# Fitting a helical minibinder to 7-carboxy-7-deazaguanine synthase

This site on 7-carboxy-7-deazaguanine synthase, from a DPANN-group archaeon, mixes greasy side chains with charged ones and exposed loop backbone. A binder must cover the nonpolar patches while leaving the polar groups suitable partners or access to water.

Target sequence: MKGRIVEIFSSFQGEGLLAGKRQIFIRLAGCNLNCNYCDTKYAKVDGRWMDIDEVIDEVLRRMSNDLHSISFTGGEPLLQHKFVGEVVYKLKEQGFMTYLETNGTFPERLKEIIEGFDFTSIDIKLPSHFQNMDIEEYKQILNKELCSIQVSHDGGVITFVKMVLLRNTTYTEVEEICEELGKAIDDRAISLILQPVTPIGEVKTPTFEQLVRMSEIASCYIRSVYVLPQVHRYMGWR

Starting binder, 82 residues: MEEELDRFYERASRLDREIADDEELFRVLNQVQNEAFLVEYKAEEVALQGGDEEAERELEAALAELNRQADEILEEYRRRNS

Backbone model:
């Protein structure tokens, strides 16, 4: 079985509650969304075929004594969920901790392979993240992401939720989406990470005052809320 | 549809190696191959919903278009190298 891989590299995780942990990143090709803040758009047009053993060999070549976990990222890794499942299974057999970064729009595919992961970061997209998306299409995305969060946590995986915030993200959309998220989380031990965007193109980061207000709003519905930037973008990590 | 997608990927993998020295065509082929993942997941959704002949025909046409684009890429590569 082969999959399309953009890059495999070692660095420090720059996002979420594991920021600063040493990881080997496996970036899968392809993505099904077109978010306006995406800083990995090259994953849609780059890639090469690799078999499972080639991927394992590349991971083993990058081993270090400070390695925390192997991260599956992309694009969207779940576009290639069968390949990811085979790779993650072999990595677990060799004693590696495993981490998935996903936009959350494939809850059924996630359910097939969730047992292979120790950690997940699952996106919750906001309407402000898309250009010209109709409301019914957005609601389908949101419902899939909420389902994925539940699937991950109920599969026994340490689950983080990531919500990117833009200068033009409204307090209303934060409140509406965090209310839905809070209902889906219920009493599960899941943290929400509010991630101010690192500027890219015309996309601007929220002001400090906006971040304070958005954090307060989210905290009305979610028990565990953090505001964390993309550390690697500021530190020059790969 | 599964067999047709498998044939597409097998062919595209061989073409990917053949044209690897042409950076422009290599990137176009990468995009075509990545778009096939979207056809695959949509076909899966149609099957889970019990099938839909119109949706199935649209997906078959989408895959045929990806194969046609792969043909064009190979023809252009051969023209550049003749």
């Amino acid at each position: 079985m082969k999959g399309r891989i953009v890059e495999i590299f070692s660095s420090f995780q720059g996002e979420g509650l594991l920021a600063g942990k040493r990881q080997i990143f496996i970036r899968l090709a392809g993505c099904n969304l077109n978010c306006n803040y995406c800083d990995t758009k090259y994953a849609k047009v780059d890639g090469r075929w690799m078999d499972i053993d080639e991927v394992i060999d590349e991971v083993l070549r990058r081993m270090s004594n400070d390695l925390h976990s192997i991260s599956f990222t992309g694009g969207e890794p779940l576009l290639q969920h069968k390949f990811v499942g085979e790779v993650v299974y072999k990595l677990k057999e060799q004693g590696f901790m495993t981490y998935l970064e996903t936009n959350g729009t494939f809850p059924e595919r996630l359910k097939e392979i969730i047992e292979g992961f120790d950690f997940t970061s699952i996106d919750i997209k906001l309407p402000s993240h898309f250009q010209n998306m109709d409301i019914e299409e957005y609601k389908q995305i949101l419902n899939k992401e909420l389902c994925s969060i539940q699937v991950s946590h109920d599969g026994g995986v340490i689950t983080f939720v990531k919500m990117v915030l833009l200068r033009n993200t409204t307090y209303t959309e934060v409140e509406e989406i965090c209310e839905e998220l809070g209902k889906a989380i219920d009493d599960r031990a899941i943290s929400l990470i509010l991630q101010p965007v690192t500027p890219i193109g015309e996309v601007k980061t929220p002001t400090f005052e906006q971040l304070v207000r958005m954090s307060e709003i989210a905290s009305c519905y979610i028990r565990s809320v953090y505001v964390l930037p993309q550390v690697h973008r500021y530190m020059g990590w790969r | 549809m599964e067999e047709e997608l498998d044939r597409f990927y097998e062919r595209a993998s061989r073409l990917d190696r053949e044209i690897a020295d042409d950076e422009e065509l290599f990137r176009v082929l990468n995009q075509v191959q990545n778009e096939a993942f979207l056809v695959e997941y949509k076909a899966e959704e149609v099957a889970l919903q019990g099938g839909d002949e119109e949706a199935e025909r649209e997906l078959e046409a989408a895959l045929a278009e990806l194969n046609r684009q792969a043909d064009e890429i190979l023809e252009e590569y051969r023209r550049r190298n003749s």

All structures are computed, and every statement about binding rests on a prediction, not a measurement. Initially, binder helix 1 lies against target W49, while helix 2 runs from the target's 44–47 segment past R4 and L79 to F106, R109 and K144. Each candidate is compared with the parent, the best design so far. Substitutions always refer to the binder.

## The helix 2 face and the W49 patch

The first candidate is N34H+F37G+E44N. Binder N34 hydrogen-bonds to target R4 and the backbone of K44 and D46, F37 packs against R4, L79 and Q80, and E44 pairs with R109. As a result of these substitutions, predicted affinity falls sharply. No reliable pose emerges. Losing an aromatic ring and a salt bridge while altering a polar contact could each contribute.

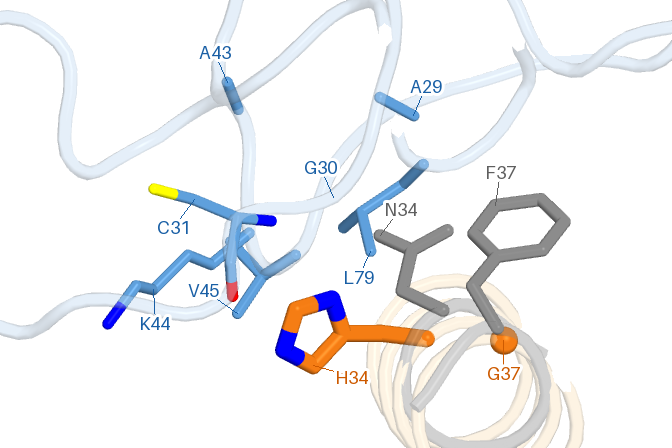
N34H+F37G overlaid on the parent's pose near target G30, K44 and L79, with old side chains gray, new ones orange and target residues blue. In every panel, a dashed line is a polar contact in that particular model; the text goes by what most predictions agree on, which may be fewer bonds.

In Y9I+N30Q+E45K, the original Y9 rests on target W49, N30 hydrogen-bonds to R4 and the G47 backbone, and E45 pairs with K144. This variant is predicted to be a weaker binder than the parent. I9 still meets W49 and Q30 still bonds to R4, but K45 now faces the like charge of K144, and binder N34 loses its bond to R4. Repulsion is a plausible cause, though it is not isolated.

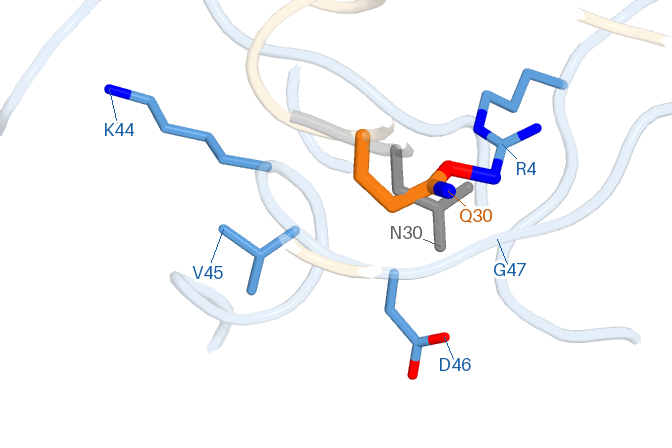
N30Q beside target R4, V45 and G47.

Y9V alone replaces the tyrosine lying on target W49. Swap in valine and the binder ends up weaker in the prediction. V9 keeps the contact, but a short branched side chain probably covers the indole less well than an aromatic ring does.

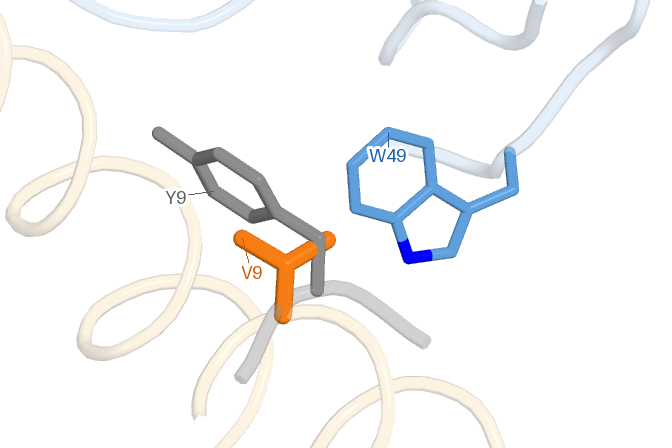
Y9V against target W49.

N30D alters the amide that bonds to target R4 and G47 and sits against D46. Applied to this binder, it is predicted to be highly detrimental, and the model cannot place the complex with confidence. Aspartate keeps the shape but cannot donate a hydrogen bond, and its charge is probably unwelcome beside D46.

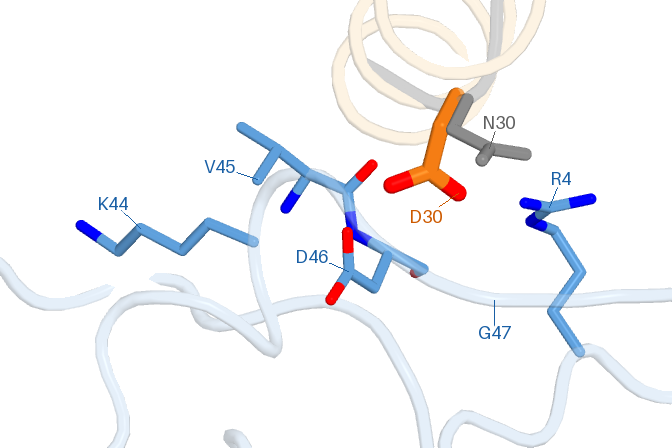
N30D overlaid on the parent's pose near target R4, D46 and G47.

D16I replaces a helix 1 carboxylate that lies against target W49. With this substitution, the binder is expected to bind much worse. The pose becomes uncertain. Although isoleucine might seem a natural partner for tryptophan, this spot is also near R4 and may need a polar, acidic group.

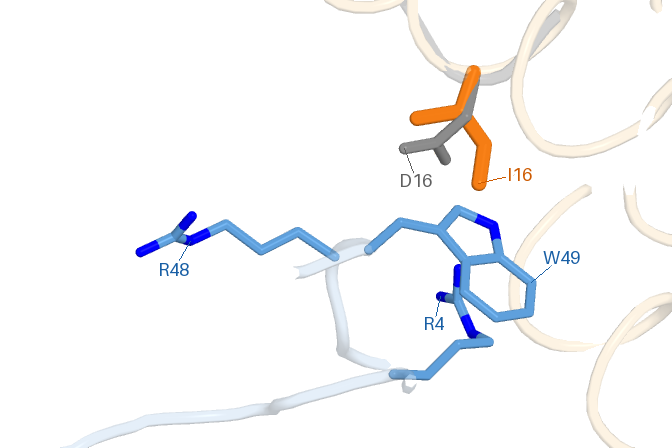
D16I overlaid on the parent's pose near target R4 and W49.

## The polar rim

Q31E puts a charge on a helix 2 residue that packs against target V45. It is expected to strengthen the complex greatly, and the candidate becomes the parent. E31 keeps the V45 contact, while binder N34 gives up its bond to R4 and gains one to the backbone of target C31. Attraction to nearby K44 may help, but no such salt bridge appears, so the contacts leave the size of the gain unexplained.

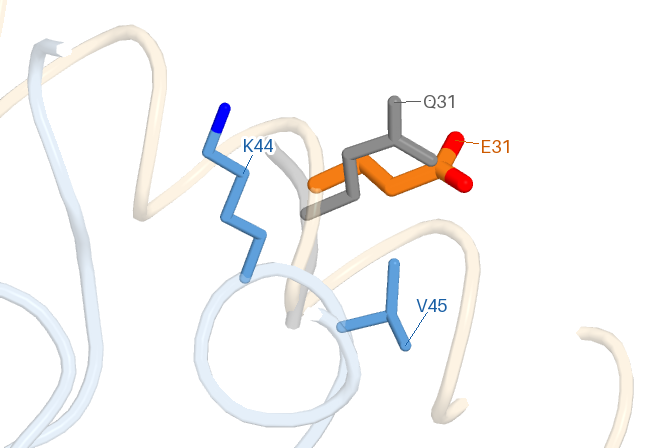
Q31E beside target K44 and V45.

R17W+E31R+E45M changes an arginine close to target K2, the new glutamate on V45, and the partner of K144. As a result, computed affinity drops steeply, with no dependable pose. Any relief of repulsion at K2 is apparently outweighed, perhaps by the positive charge near K44 or the lost salt bridge.

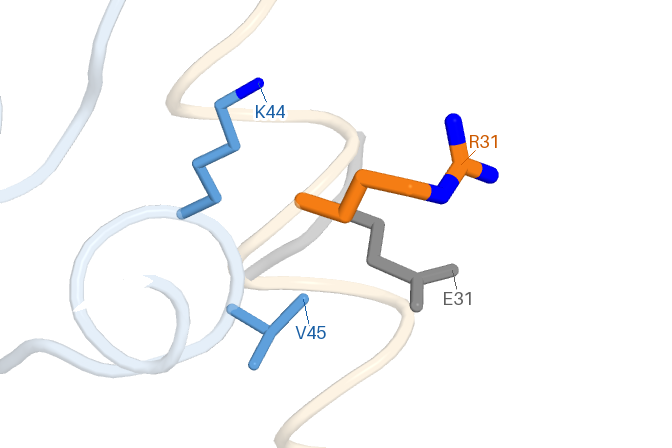
E31R beside target K44 and V45.

E40D shortens a side chain that only grazes target R109. The variant is predicted to be neither appreciably stronger nor weaker, so the parent stays. D40 is just as peripheral and keeps the charge, which probably explains the tolerance.

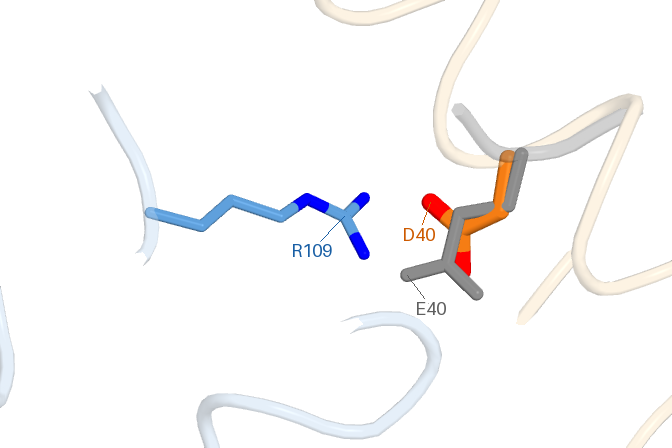
E40D near target R109.

A12D+F26W+E40R alters marginal contacts: binder A12 with target W49, F26 with D46 and G47, and E40 with R109. Swap these in and the modelled binder ends up far weaker. No convincing complex forms. A charge beside the indole, a larger ring by the loop and an arginine facing R109 are all possible liabilities.

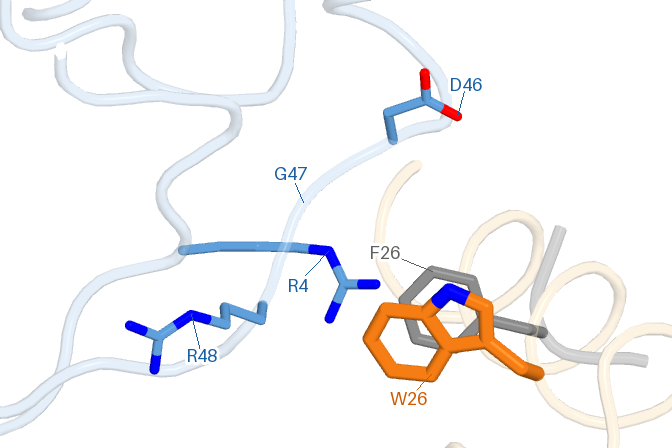
F26W near target D46, G47 and R48.

## The F106 and G47 flanks

Y41F removes the hydroxyl from a ring that contacts target N32, L79 and F106. It is predicted to be very detrimental to binding. F41 meets F106 and R109 but no longer N32 or L79. Without its polar tip, the bulky ring may settle in a less favorable position.

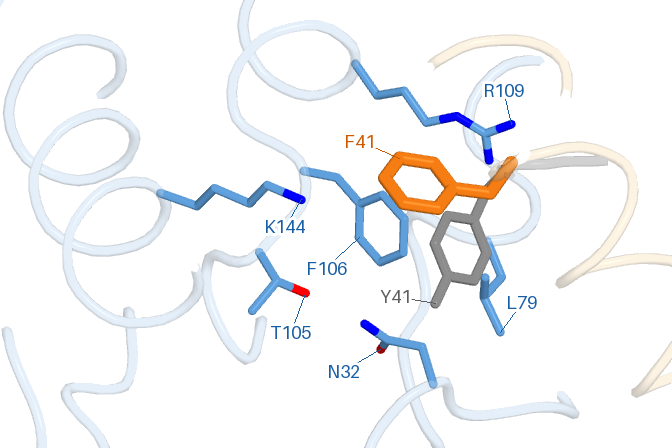
Y41F among target N32, L79, F106 and R109.

F26L replaces the ring that brushes target D46 and G47. Here the binder ends up binding worse in the model. L26 makes no lasting target contact, and binder Y41 loses L79, although R27 gains a salt bridge to target D46. The phenylalanine may help seat the helix despite its light contact.

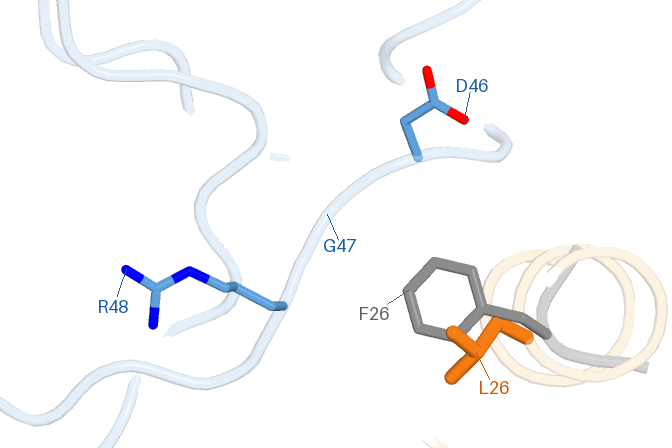
F26L near target D46 and G47.

F26A+N34Q+Y41N changes that same ring, the amide bonded to the target C31 backbone, and the tyrosine on N32, L79 and F106. The combination is expected to weaken the complex severely, and its pose is unresolved. Trimming F26 was already unfavorable, and a longer amide at 34 may miss the backbone, but the individual effects cannot be separated.

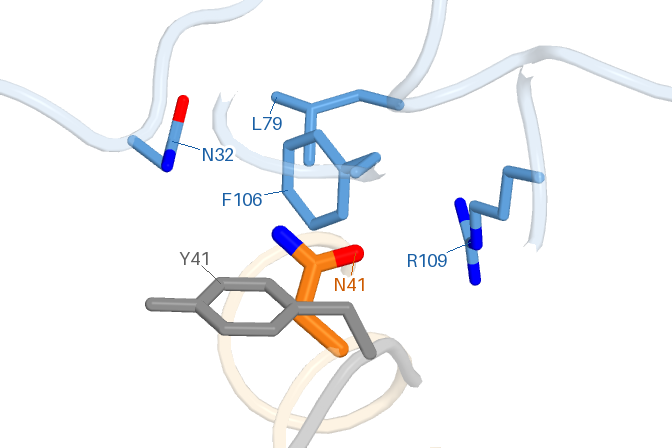
Y41N overlaid on the parent's pose near target N32, L79 and F106.

Y41A cuts the tyrosine on target N32, L79 and F106 back to a methyl group. As a result, predicted affinity increases, and Y41A is carried forward. A41 touches only F106. Since alanine also lacks a hydroxyl, that group cannot be essential in itself. A large ring may simply fit awkwardly here, tolerably as tyrosine and poorly as phenylalanine, while alanine lets the helix settle.

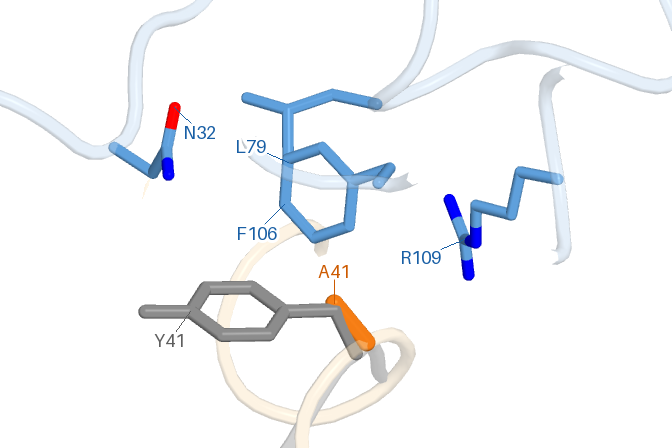
Y41A near target N32, L79 and F106.

## The surface around R4 and V45

In L29F+N30G+L38I, the original L29 has no persistent target contact, N30 bonds to target R4 and packs against V45 and D46, and L38 meets N32 and L79. This variant is predicted to be the stronger binder and becomes the parent. F29 remains off the target, G30 skims it, and I38 retains N32. Binder Q33 gains a hydrogen bond to R4, while A12 packs on W49 and D16 hydrogen-bonds to it. Glycine may make room for this arrangement, but no substitution can be credited alone.

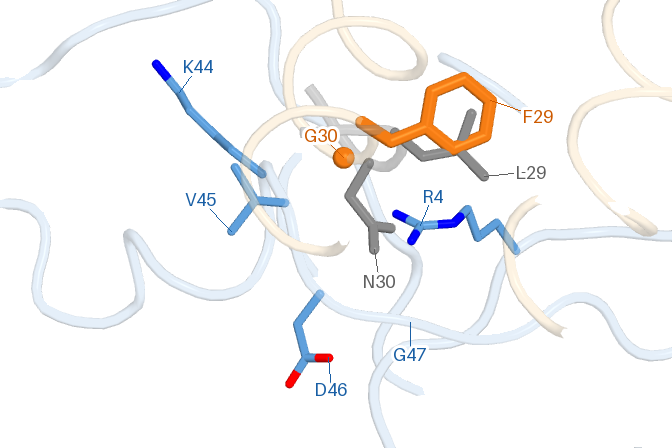
N30G and L29F near target R4, V45 and D46.

R17L+G30F+E45L replaces the arginine near target K2, the glycine skimming R4, K44 and V45, and the glutamate paired with K144. Swap in these hydrophobic residues and the binder is expected to be much weaker. No trustworthy pose results. Crowding at position 30 and loss of the salt bridge are both plausible causes.

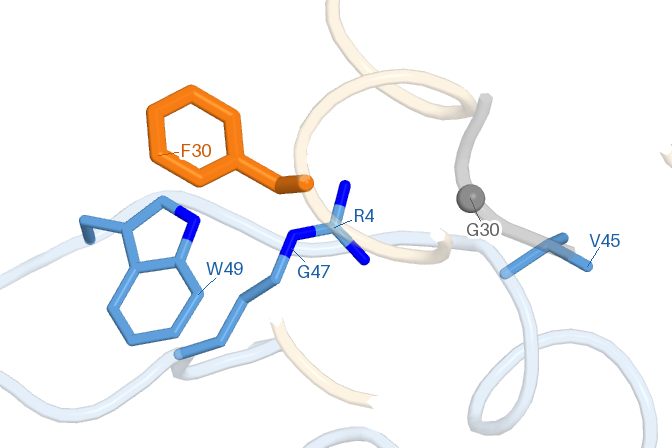
G30F overlaid on the parent's pose near target R4, V45 and W49.

F37W enlarges the ring nestled among target G30, W49, L79 and Q80. It is predicted to be detrimental to binding. W37 keeps those neighbors and adds R4 and A29, but binder Q33 loses R4 and Y9 loses W49. The indole seems to gain its contacts by displacing useful ones.

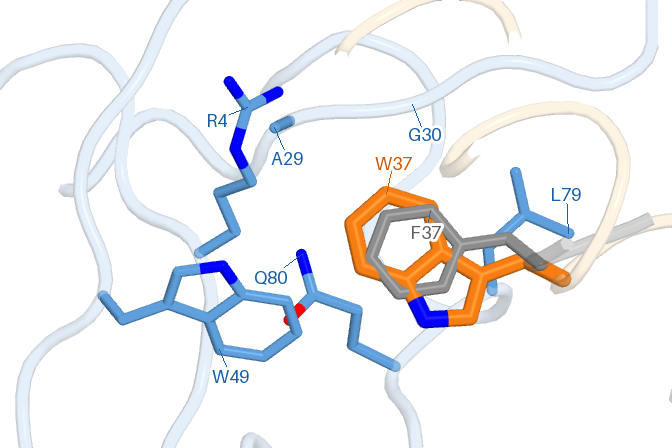
F37W among target R4, G30, W49, L79 and Q80.

R27A removes a long basic side chain that only just reaches target V45. The binder is predicted to bind about as well as before, and the parent is retained. A27 is equally marginal, suggesting that the arginine contributes little in this design.

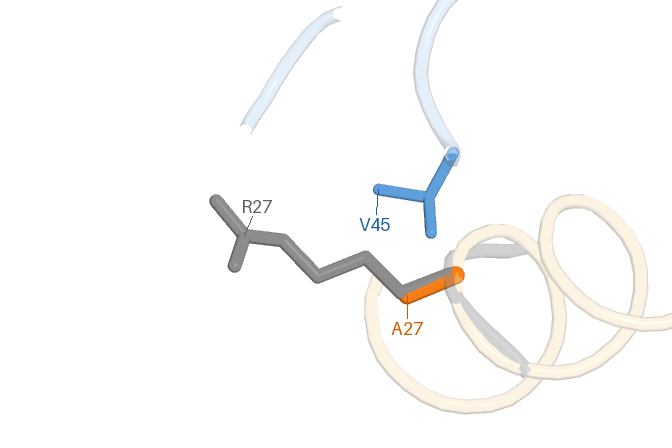
R27A near target V45.

## The assembled interface

The best design carries L29F+N30G+Q31E+L38I+Y41A. It is predicted to bind far better than the starting binder, with a confidently modelled interface.

Final binder: MEEELDRFYERASRLDREIADDEELFRVFGEVQNEAFIVEAKAEEVALQGGDEEAERELEAALAELNRQADEILEEYRRRNS

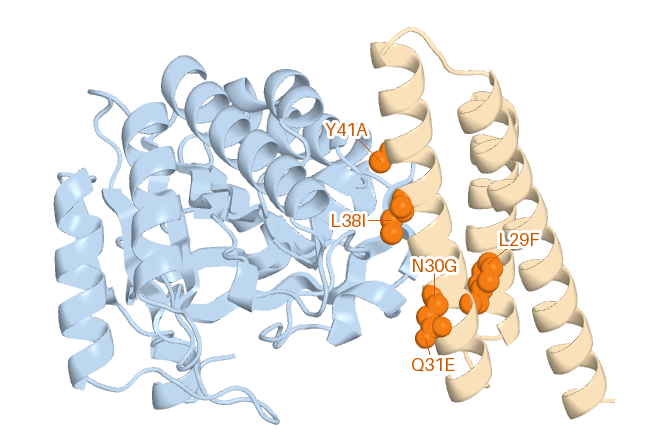
The final complex, with the target pale blue, the binder pale orange and side chains that differ from the start as orange spheres.

The predictions favor a binder that surrounds target W49 and R4 with mixed chemistry: an aromatic Y9, small A12 and S13, an acidic D16 that bonds to W49 and pairs with R4, and a Q33 amide that hydrogen-bonds to both. On helix 2, they favor phenylalanine over tryptophan at 37, glutamate at 31 near the target's K44 and V45, alanine at 41 against F106, and phenylalanine over leucine at 26.

Other preferences are less certain because they come from combined substitutions. These are glycine at 30, isoleucine at 38, asparagine at 34 for the target C31 backbone, and glutamates at 44 and 45 facing R109 and K144. E40D and R27A are tolerated at the periphery.

The predictions disfavor aspartate at 30, isoleucine at 16, valine at 9 and phenylalanine at 41, and probably also bulk at 30 and new positive charges opposite the target's basic residues. Extra contacts alone do not ensure better predicted binding, and each side chain appears to do best when it leaves room for its neighbors.